Interface mutations in a nanobody designed against a YdhG-like protein

The target is a bacterial YdhG-like domain-containing protein.

Target sequence: MNNLTIKQDPRMEAKFQSYAEDIRANLLHLRSLIMEVAREEDSITSIEETLKWGEPSYLAKKGSTIRIDWKAKTPDQYAIYFKCTSKLVETFREVYGDIFQYENNRAILFKMGQKVPEKELKDCIHMALRYHELKHLPRLGIEK

Starting nanobody, numbered sequentially along the chain: EVQLVESGGGLVQAGGSLRLSCVASGITISDHTIAWYRQPPGNERDWVATIEGDYLKYADSVKGRFTVSRDNAKNTLYLQMNSLEPEDTATYYCWDDDNKIWGQGTLVTVSS

Computed backbone of the complex, before any changes:
Amino acid sequence: MNNLTIKQDPRMEAKFQSYAEDIRANLLHLRSLIMEVAREEDSITSIEETLKWGEPSYLAKKGSTIRIDWKAKTPDQYAIYFKCTSKLVETFREVYGDIFQYENNRAILFKMGQKVPEKELKDCIHMALRYHELKHLPRLGIEK
Amino acid sequence: EVQLVESGGGLVQAGGSLRLSCVASGITISDHTIAWYRQPPGNERDWVATIEGDYLKYADSVKGRFTVSRDNAKNTLYLQMNSLEPEDTATYYCWDDDNKIWGQGTLVTVSS
């Protein structure tokens, strides 16, 4: 049984169609991981999918907003973004180190066609989707 | 109590410049995602620009003409608007994306 409600902005289909096919495939893969985490977490009953300032964005009730995008200025990469004013990316860097490439305290970067470390990325997504529940815990509740 | 107070609006000739201020209280403005929106008369609010930490993003309609800056000591966000056009006429609002709070707005009228 699927208990997750997805509140999708009607502009989302057009936004994903606006990306070139290979870029869209990579971003839809990130989207699929976000939705997978949301479905696996019992405490998440709905997720909002919308555009924040032109970028596909995902927010659960007690989470911090996740964004995904590809930027023309860096055409060989795409990214998943987290609020840089949160503890998210600094915690990810501490826990996962060189498993990911980071941009400041705002993003995890992927090269086009790269094999994504899915287990580790899903941990990051999980922490973001529950951020306000976890933010008071050392390392957002992750051991060691 | 979290409050955002915009100021600096007024009447300006086309081609002119104006600087808006958004003074925050109840938060440290550099710790939040803050955006400028505008509402033209009889229309919906449109996004103008966002600042989050050192990240800045602008709507295409204002790129190259508008600049966001922040003075952390005054807990204030600025919107410098250059090369103003009559289509920039709107009430301009600050938005705290973390608390989901609007300011009261400041009216900018650009005359031809």
């Amino acid at each position: 049984m699927n208990n997750l409600t997805i509140k999708q902005d009607p502009r989302m289909e057009a936004k994903f169609q606006s990306y070139a096919e290979d870029i869209r495939a990579n971003l839809l893969h990130l989207r699929s991981l976000i939705m997978e985490v949301a479905r696996e977490e019992d405490s998440i009953t709905s997720i909002e999918e919308t555009l924040k300032w032109g970028e596909p964005s995902y927010l659960a009730k007690k989470g911090s907003t996740i964004r995904i995008d590809w930027k023309a200025k860096t055409p060989d990469q795409y990214a998943i973004y987290f609020k840089c004013t949160s503890k998210l990316v600094e915690t990810f860097r501490e826990v996962y180190g060189d498993i990911f490439q980071y941009e400041n305290n705002r993003a995890i970067l992927f090269k086009m066609g790269q094999k994504v470390p899915e287990k580790e990325l899903k941990d990051c997504i999980h922490m973001a989707l529950r951020y306000h529940e976890l933010k008071h815990l050392p390392r957002l509740g992750i051991e060691k | 109590e979290v409050q955002l107070v915009e100021s600096g609006g007024g009447l300006v000739q086309a081609g002119g410049s104006l600087r808006l201020s958004c003074v925050a209280s109840g938060i440290t403005i550099s710790d939040h995602t803050i955006a400028w929106y505008r509402q033209p008369p009889g229309n919906e609010r449109d996004w103008v620009a966002t600042i989050e930490g050192d990240y800045l993003k602008y709507a295409d309609s204002v790129k190259g003409r508008f600049t966001v800056s922040r003075d952390n000591a005054k807990n204030t966000l600025y919107l410098q608007m250059n090369s103003l056009e009559p289509e920039d006429t709107a009430t301009y609002y600050c938005w705290d994306d973390d608390n989901k709070i609007w300011g009261q707005g400041t009216l900018v009228t650009v005359s031809s």

All structures and binding changes described here are predictions from a computational model, not measurements.

Trial 1 makes the mutation T50V in CDR2 and is predicted to improve binding. Both threonine and valine rest against target W53, but valine replaces a hydroxyl with a methyl group while keeping nearly the same shape. A fully nonpolar surface probably suits the indole ring better, even though a hydrogen bond from binder Y37 to that tryptophan is lost. The V50 design becomes the baseline.

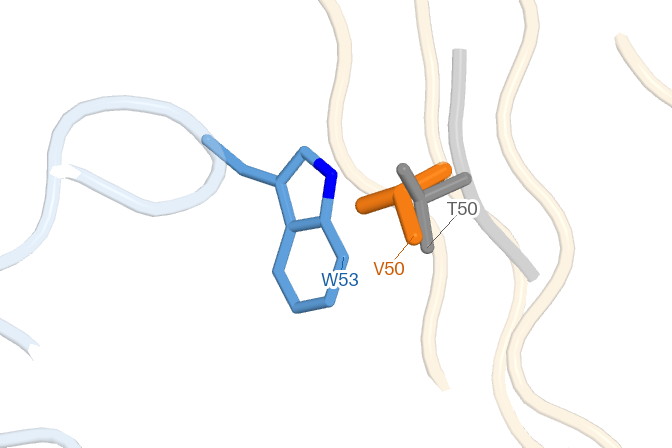
T50V beside target W53, with the old side chain in gray, the new one in orange and the target in blue. In every panel, a dashed line is a polar contact in that particular model; some don't hold up in repeat predictions, and the text doesn't count them.

In trial 2, D97W in CDR3 is expected to reduce affinity sharply. The aspartate forms salt bridges with target K52 and K83 and also touches target W53. Tryptophan removes the charge and adds considerable bulk, and the model finds no reliable placement for the nanobody. D97 is retained.

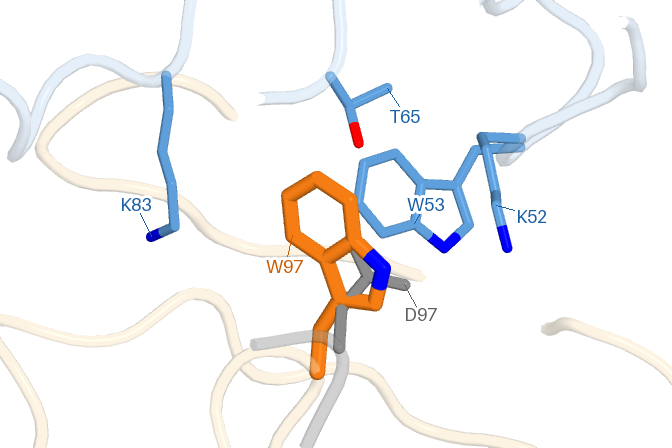
D97W with target K52, W53, T65 and K83.

Trial 3 combines D97Y and D98E in CDR3 and is computed to be strongly unfavorable. In the baseline, both aspartates pair with target K83. Glutamate keeps a negative charge at position 98 on a longer side chain, while tyrosine neutralizes position 97. The resulting complex is too uncertain to assign contacts, and the two effects cannot be separated. Neither mutation is kept.

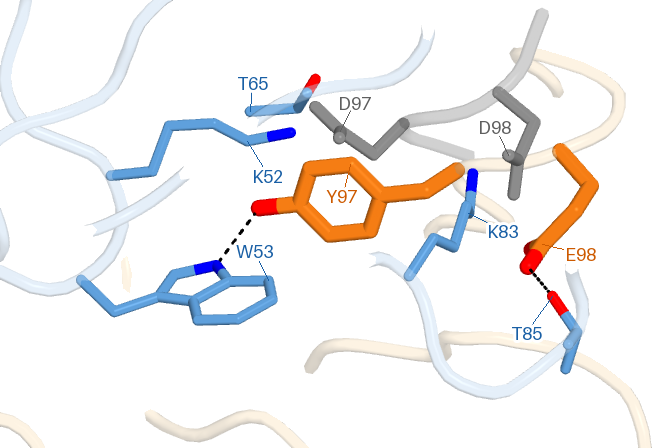
D97Y and D98E with target K52, W53, T65, K83 and T85.

With D97N in trial 4, the nanobody is predicted to bind far more weakly. Asparagine closely matches aspartate in size and shape but cannot form salt bridges with the two target lysines, and no dependable binding geometry emerges. This suggests that the negative charge itself matters at position 97. The baseline stands.

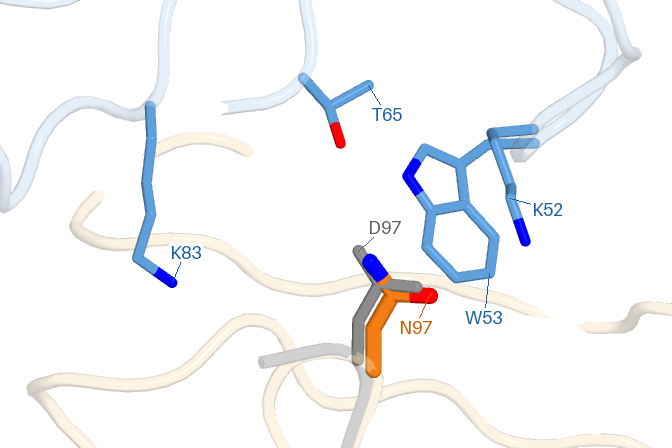
D97N with target K52, W53, T65 and K83.

Trial 5 introduces D31G in CDR1 and leaves predicted binding essentially unchanged. D31 uses its backbone to hydrogen-bond to target T85, whereas glycine only grazes that residue. Neither this bond nor the acidic side chain appears to contribute much. The mutation is not carried forward.

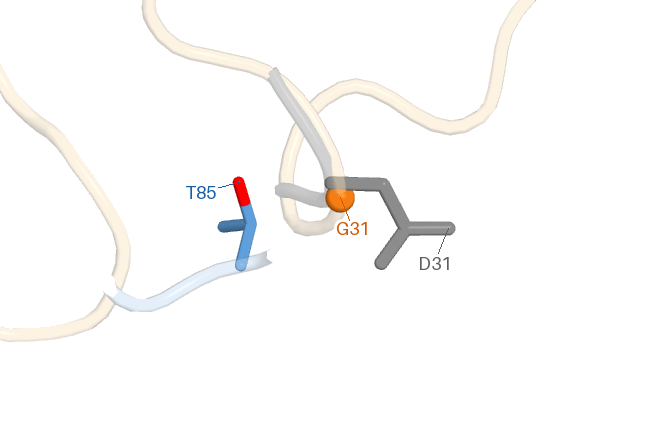
D31G beside target T85.

In trial 6, the modelled interface improves with Y55W in CDR2. The tyrosine hydrogen-bonds to target E55 and lies against target R106. Tryptophan gives up the hydrogen bond but contacts both R106 and W53 of the target. Its larger ring plausibly buries more surface, and aromatic faces generally pair well with arginine. W55 joins V50 in the baseline.

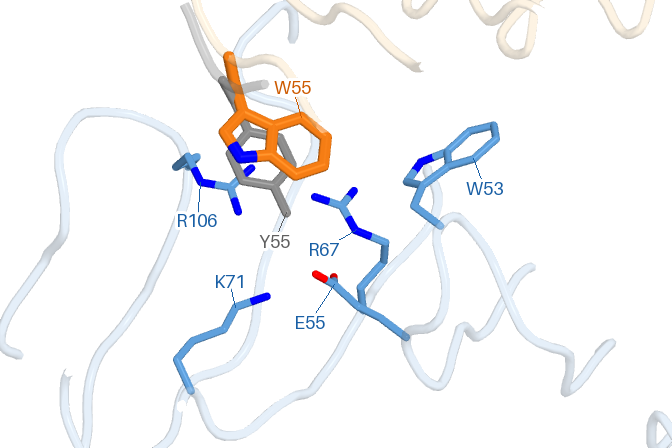
Y55W with target W53, E55, R67, K71 and R106.

Trial 7, V50L in CDR2, is predicted to impair binding severely. Leucine still touches target W53, and the hydrogen bond from binder Y37 to that residue returns, but binder W55 loses its contact with the same ring. The longer side chain may disturb a close fit around the tryptophan, implying that position 50 depends on size and shape as well as hydrophobicity. Valine stays.

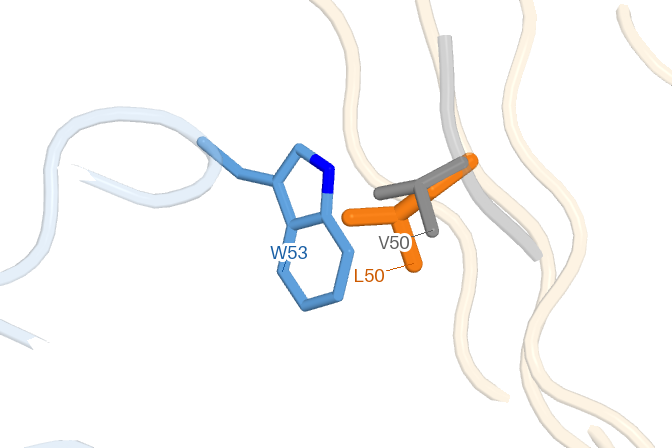
V50L beside target W53.

Trial 8 places W55D in CDR2, and the modelled interface deteriorates markedly. The aspartate forms salt bridges with target K71 and R106, but it sits near the negative charge of target E55 and no longer reaches target W53. Other contacts shift as well. Binder E52 gains a salt bridge with target R106 while losing its contact with target K83 and its hydrogen bond to the backbone of target C84. Binder D31 loses its hydrogen bond, and binder Y37 regains its own. The new ion pairs apparently cannot offset the missing aromatic surface, the repulsion and the rearrangement, and W55 is retained.

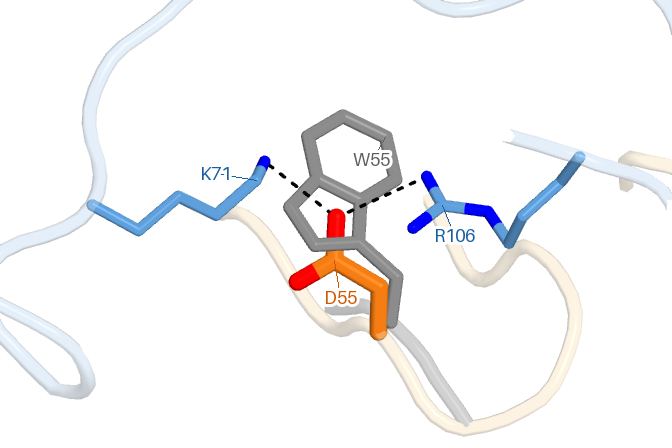
W55D with target K71 and R106, the old binder superimposed on the new pose.

T33W in CDR1, the mutation in trial 9, is expected to reduce affinity greatly. Threonine contacts only target W53, whereas tryptophan also reaches target T65, R67 and K83, and binder E52 gains a hydrogen bond to target T85. These added contacts do not explain the result, although crowding by the large ring is one possibility. The baseline keeps T33.

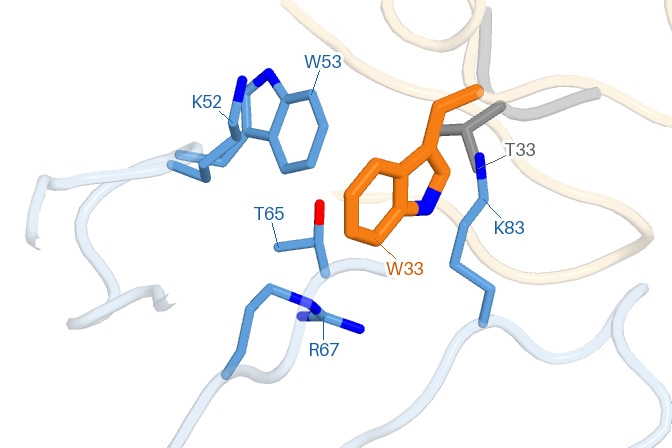
T33W with target K52, W53, T65, R67 and K83.

In trial 10, D97F in CDR3 is computed to be highly unfavorable. Phenylalanine lies against target K52 and W53, but the salt bridges to target K52 and K83 are gone. Nonpolar contact seems a poor substitute for charge pairing here, in agreement with the asparagine result. The mutation is discarded.

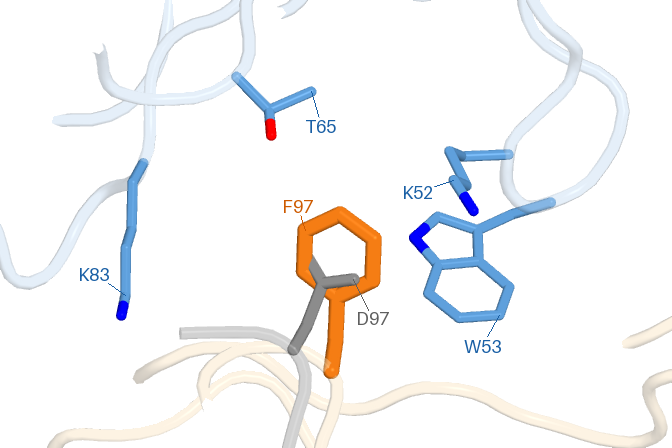
D97F with target K52, W53, T65 and K83.

Trial 11 pairs G53A with K57M in CDR2, and the variant is predicted to bind much more weakly. Binder G53 lightly brushes target C84 and T85, and alanine retains only the marginal contact with C84. Binder K57 forms a salt bridge with target E55 and a hydrogen bond to the backbone of target W53, although it lies near the positive charge of target K71. Methionine exchanges these for nonpolar contact with target W53. Binder W55 also loses touch with that tryptophan, and binder D31 loses its hydrogen bond. The cost could come from the lost polar interactions or from replacing a flexible glycine in the loop. Neither mutation is adopted.

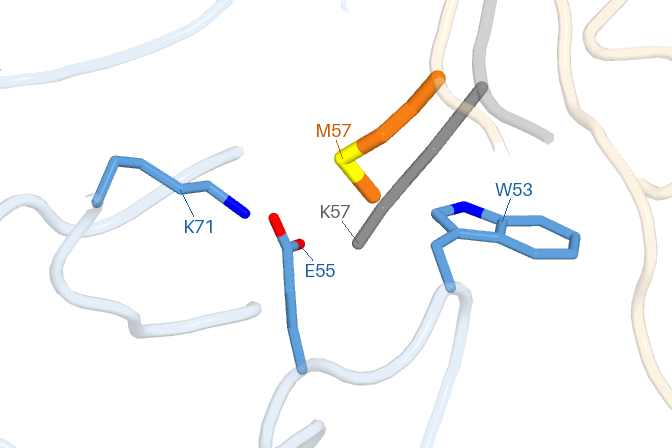
K57M with target W53, E55 and K71.

Trial 12 combines K57W in CDR2 with K100N in CDR3 and is expected to enhance affinity. W57 gives up the lysine's salt bridge and backbone hydrogen bond, but it rests against target W53 and hydrogen-bonds to target E55 without placing a positive charge near target K71. N100 makes no persistent contact, and it removes a positive charge from the vicinity of target K52. Meanwhile, binder W55 exchanges its contact with target W53 for target C84 and N104. Better packing and reduced repulsion may both contribute, and neither mutation can be credited alone. Both enter the baseline.

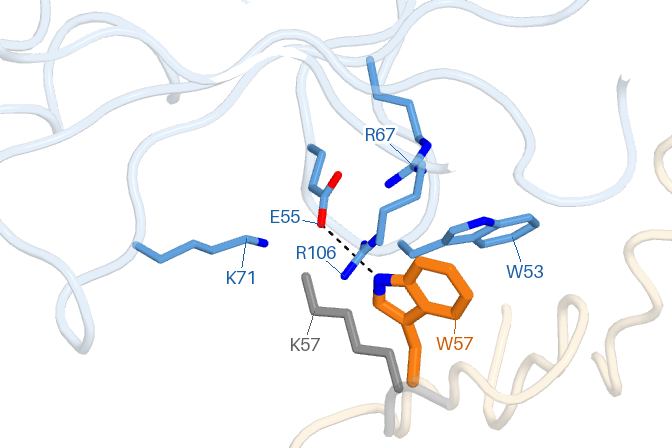
K57W with target W53, E55, R67, K71 and R106.

In trial 13, D97P in CDR3 is predicted to impair binding greatly. Proline cannot pair with target K52 and K83 as aspartate does, and it may also distort the loop backbone. The model cannot settle on a bound arrangement, and the baseline is unchanged.

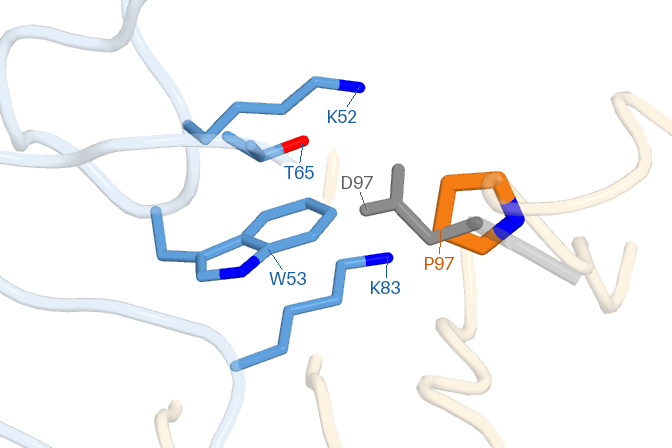
D97P with target K52, W53, T65 and K83, the variant superimposed on the earlier design's pose.

Trial 14 restores the original CDR2 residue with V50T, and the modelled interface deteriorates substantially. Threonine still meets target W53, but binder Y37 no longer packs against that ring, and binder W55 loses target N104. Together with trials 1 and 7, this points to a site that suits a compact nonpolar side chain, with threonine too polar and leucine too large. V50 is retained.

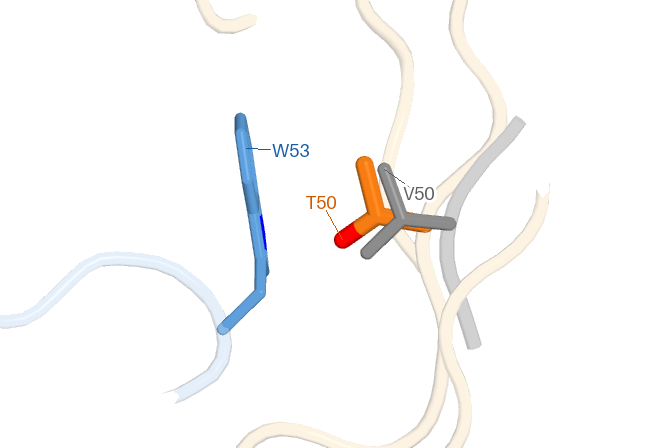
V50T beside target W53.

A35M in CDR1, tested in trial 15, is computed to be very unfavorable. Alanine and methionine both touch target W53, but with methionine present, binder Y37 and D97 lose their contacts with it. The longer side chain probably takes up room that the target tryptophan needs to sit among its other partners. Alanine remains in the baseline.

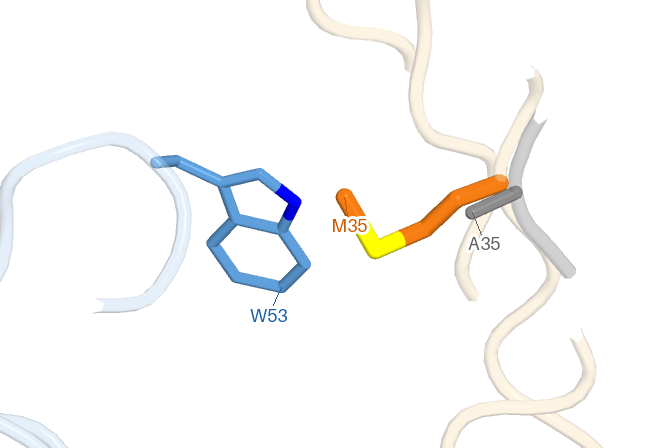
A35M beside target W53.

Trial 16 introduces D97L in CDR3 and is expected to reduce affinity steeply. Leucine branches as aspartate does but offers no charge to target K52 and K83, and the predicted complex is too uncertain to interpret. The loss of the carboxylate is common to this and the earlier substitutions at position 97, making it the likeliest cause. D97 stays.

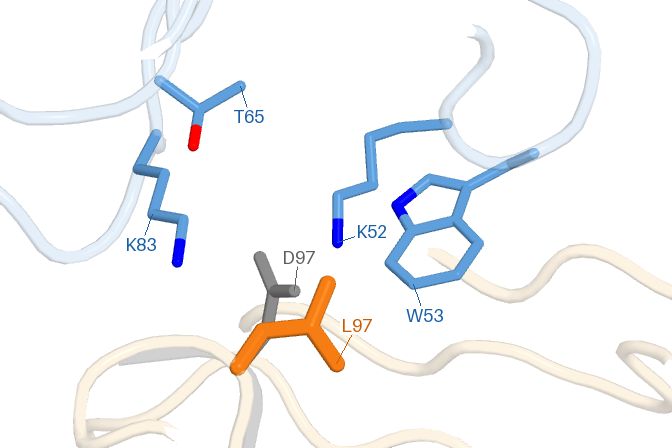
D97L with target K52, W53, T65 and K83, the variant superimposed on the earlier design's pose.

With W55L and W57T in CDR2, the nanobody in trial 17 is predicted to bind more weakly. Leucine keeps the contact with target R106 but loses target C84 and N104. Threonine makes no lasting contact where W57 engages target W53 and E55. The smaller side chains presumably cover too little of this surface, though their separate costs are unknown. Both tryptophans are kept.

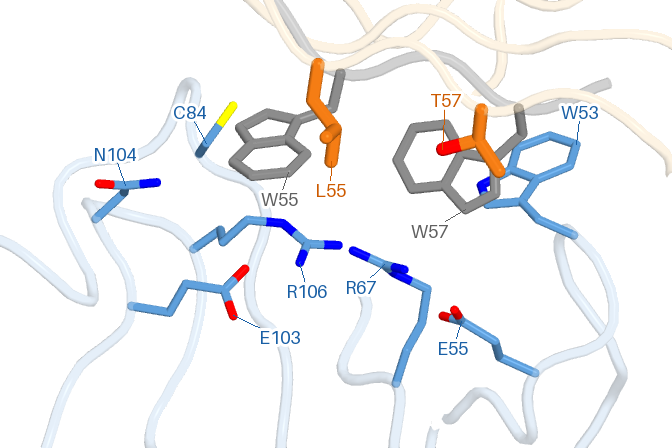
W55L and W57T with target W53, E55, R67, C84, E103, N104 and R106.

The best design overall is that of trial 12, which carries T50V, Y55W, K57W and K100N. It is predicted to bind far more tightly than the starting nanobody, and its interface is modelled with confidence.

Final sequence: EVQLVESGGGLVQAGGSLRLSCVASGITISDHTIAWYRQPPGNERDWVAVIEGDWLWYADSVKGRFTVSRDNAKNTLYLQMNSLEPEDTATYYCWDDDNNIWGQGTLVTVSS

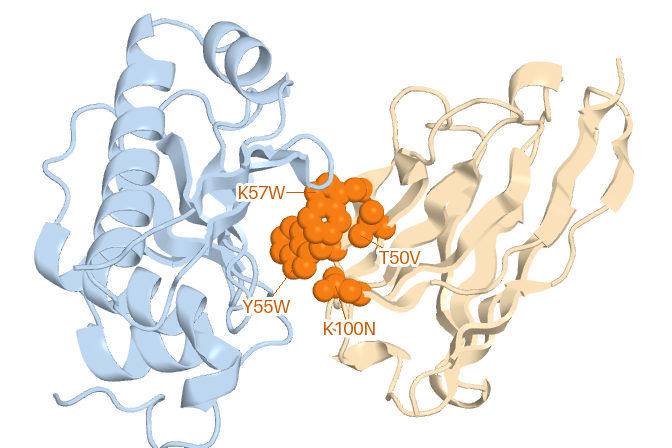
The whole final complex, with the target in pale blue, the binder in pale orange and the side chains that differ from the start as orange spheres.

Against this target, the predictions favor a closely fitted, largely nonpolar pocket around target W53, formed by binder A35, V50, W57 and D97 together with framework residues Y37 and W47. Alanine is preferred to methionine at position 35, and valine to both threonine and leucine at position 50. Beside this pocket, they favor aspartate at binder position 97 to bridge target K52 and K83, with binder D98 also pairing with K83. Binder E52 contacts target K83 and C84 and hydrogen-bonds to the C84 backbone, although no trial tests its contribution.

The predictions also favor large aromatic side chains in CDR2, with binder W55 covering target C84, N104 and R106, and binder W57 engaging target W53 and E55. Support for W57 and for a neutral residue at binder position 100 comes only from paired mutations. The changes to avoid are neutralizing position 97, adding bulk at positions 33, 35 or 50, and replacing the aromatic ring at position 55 with an acid, even where such a change creates new contacts.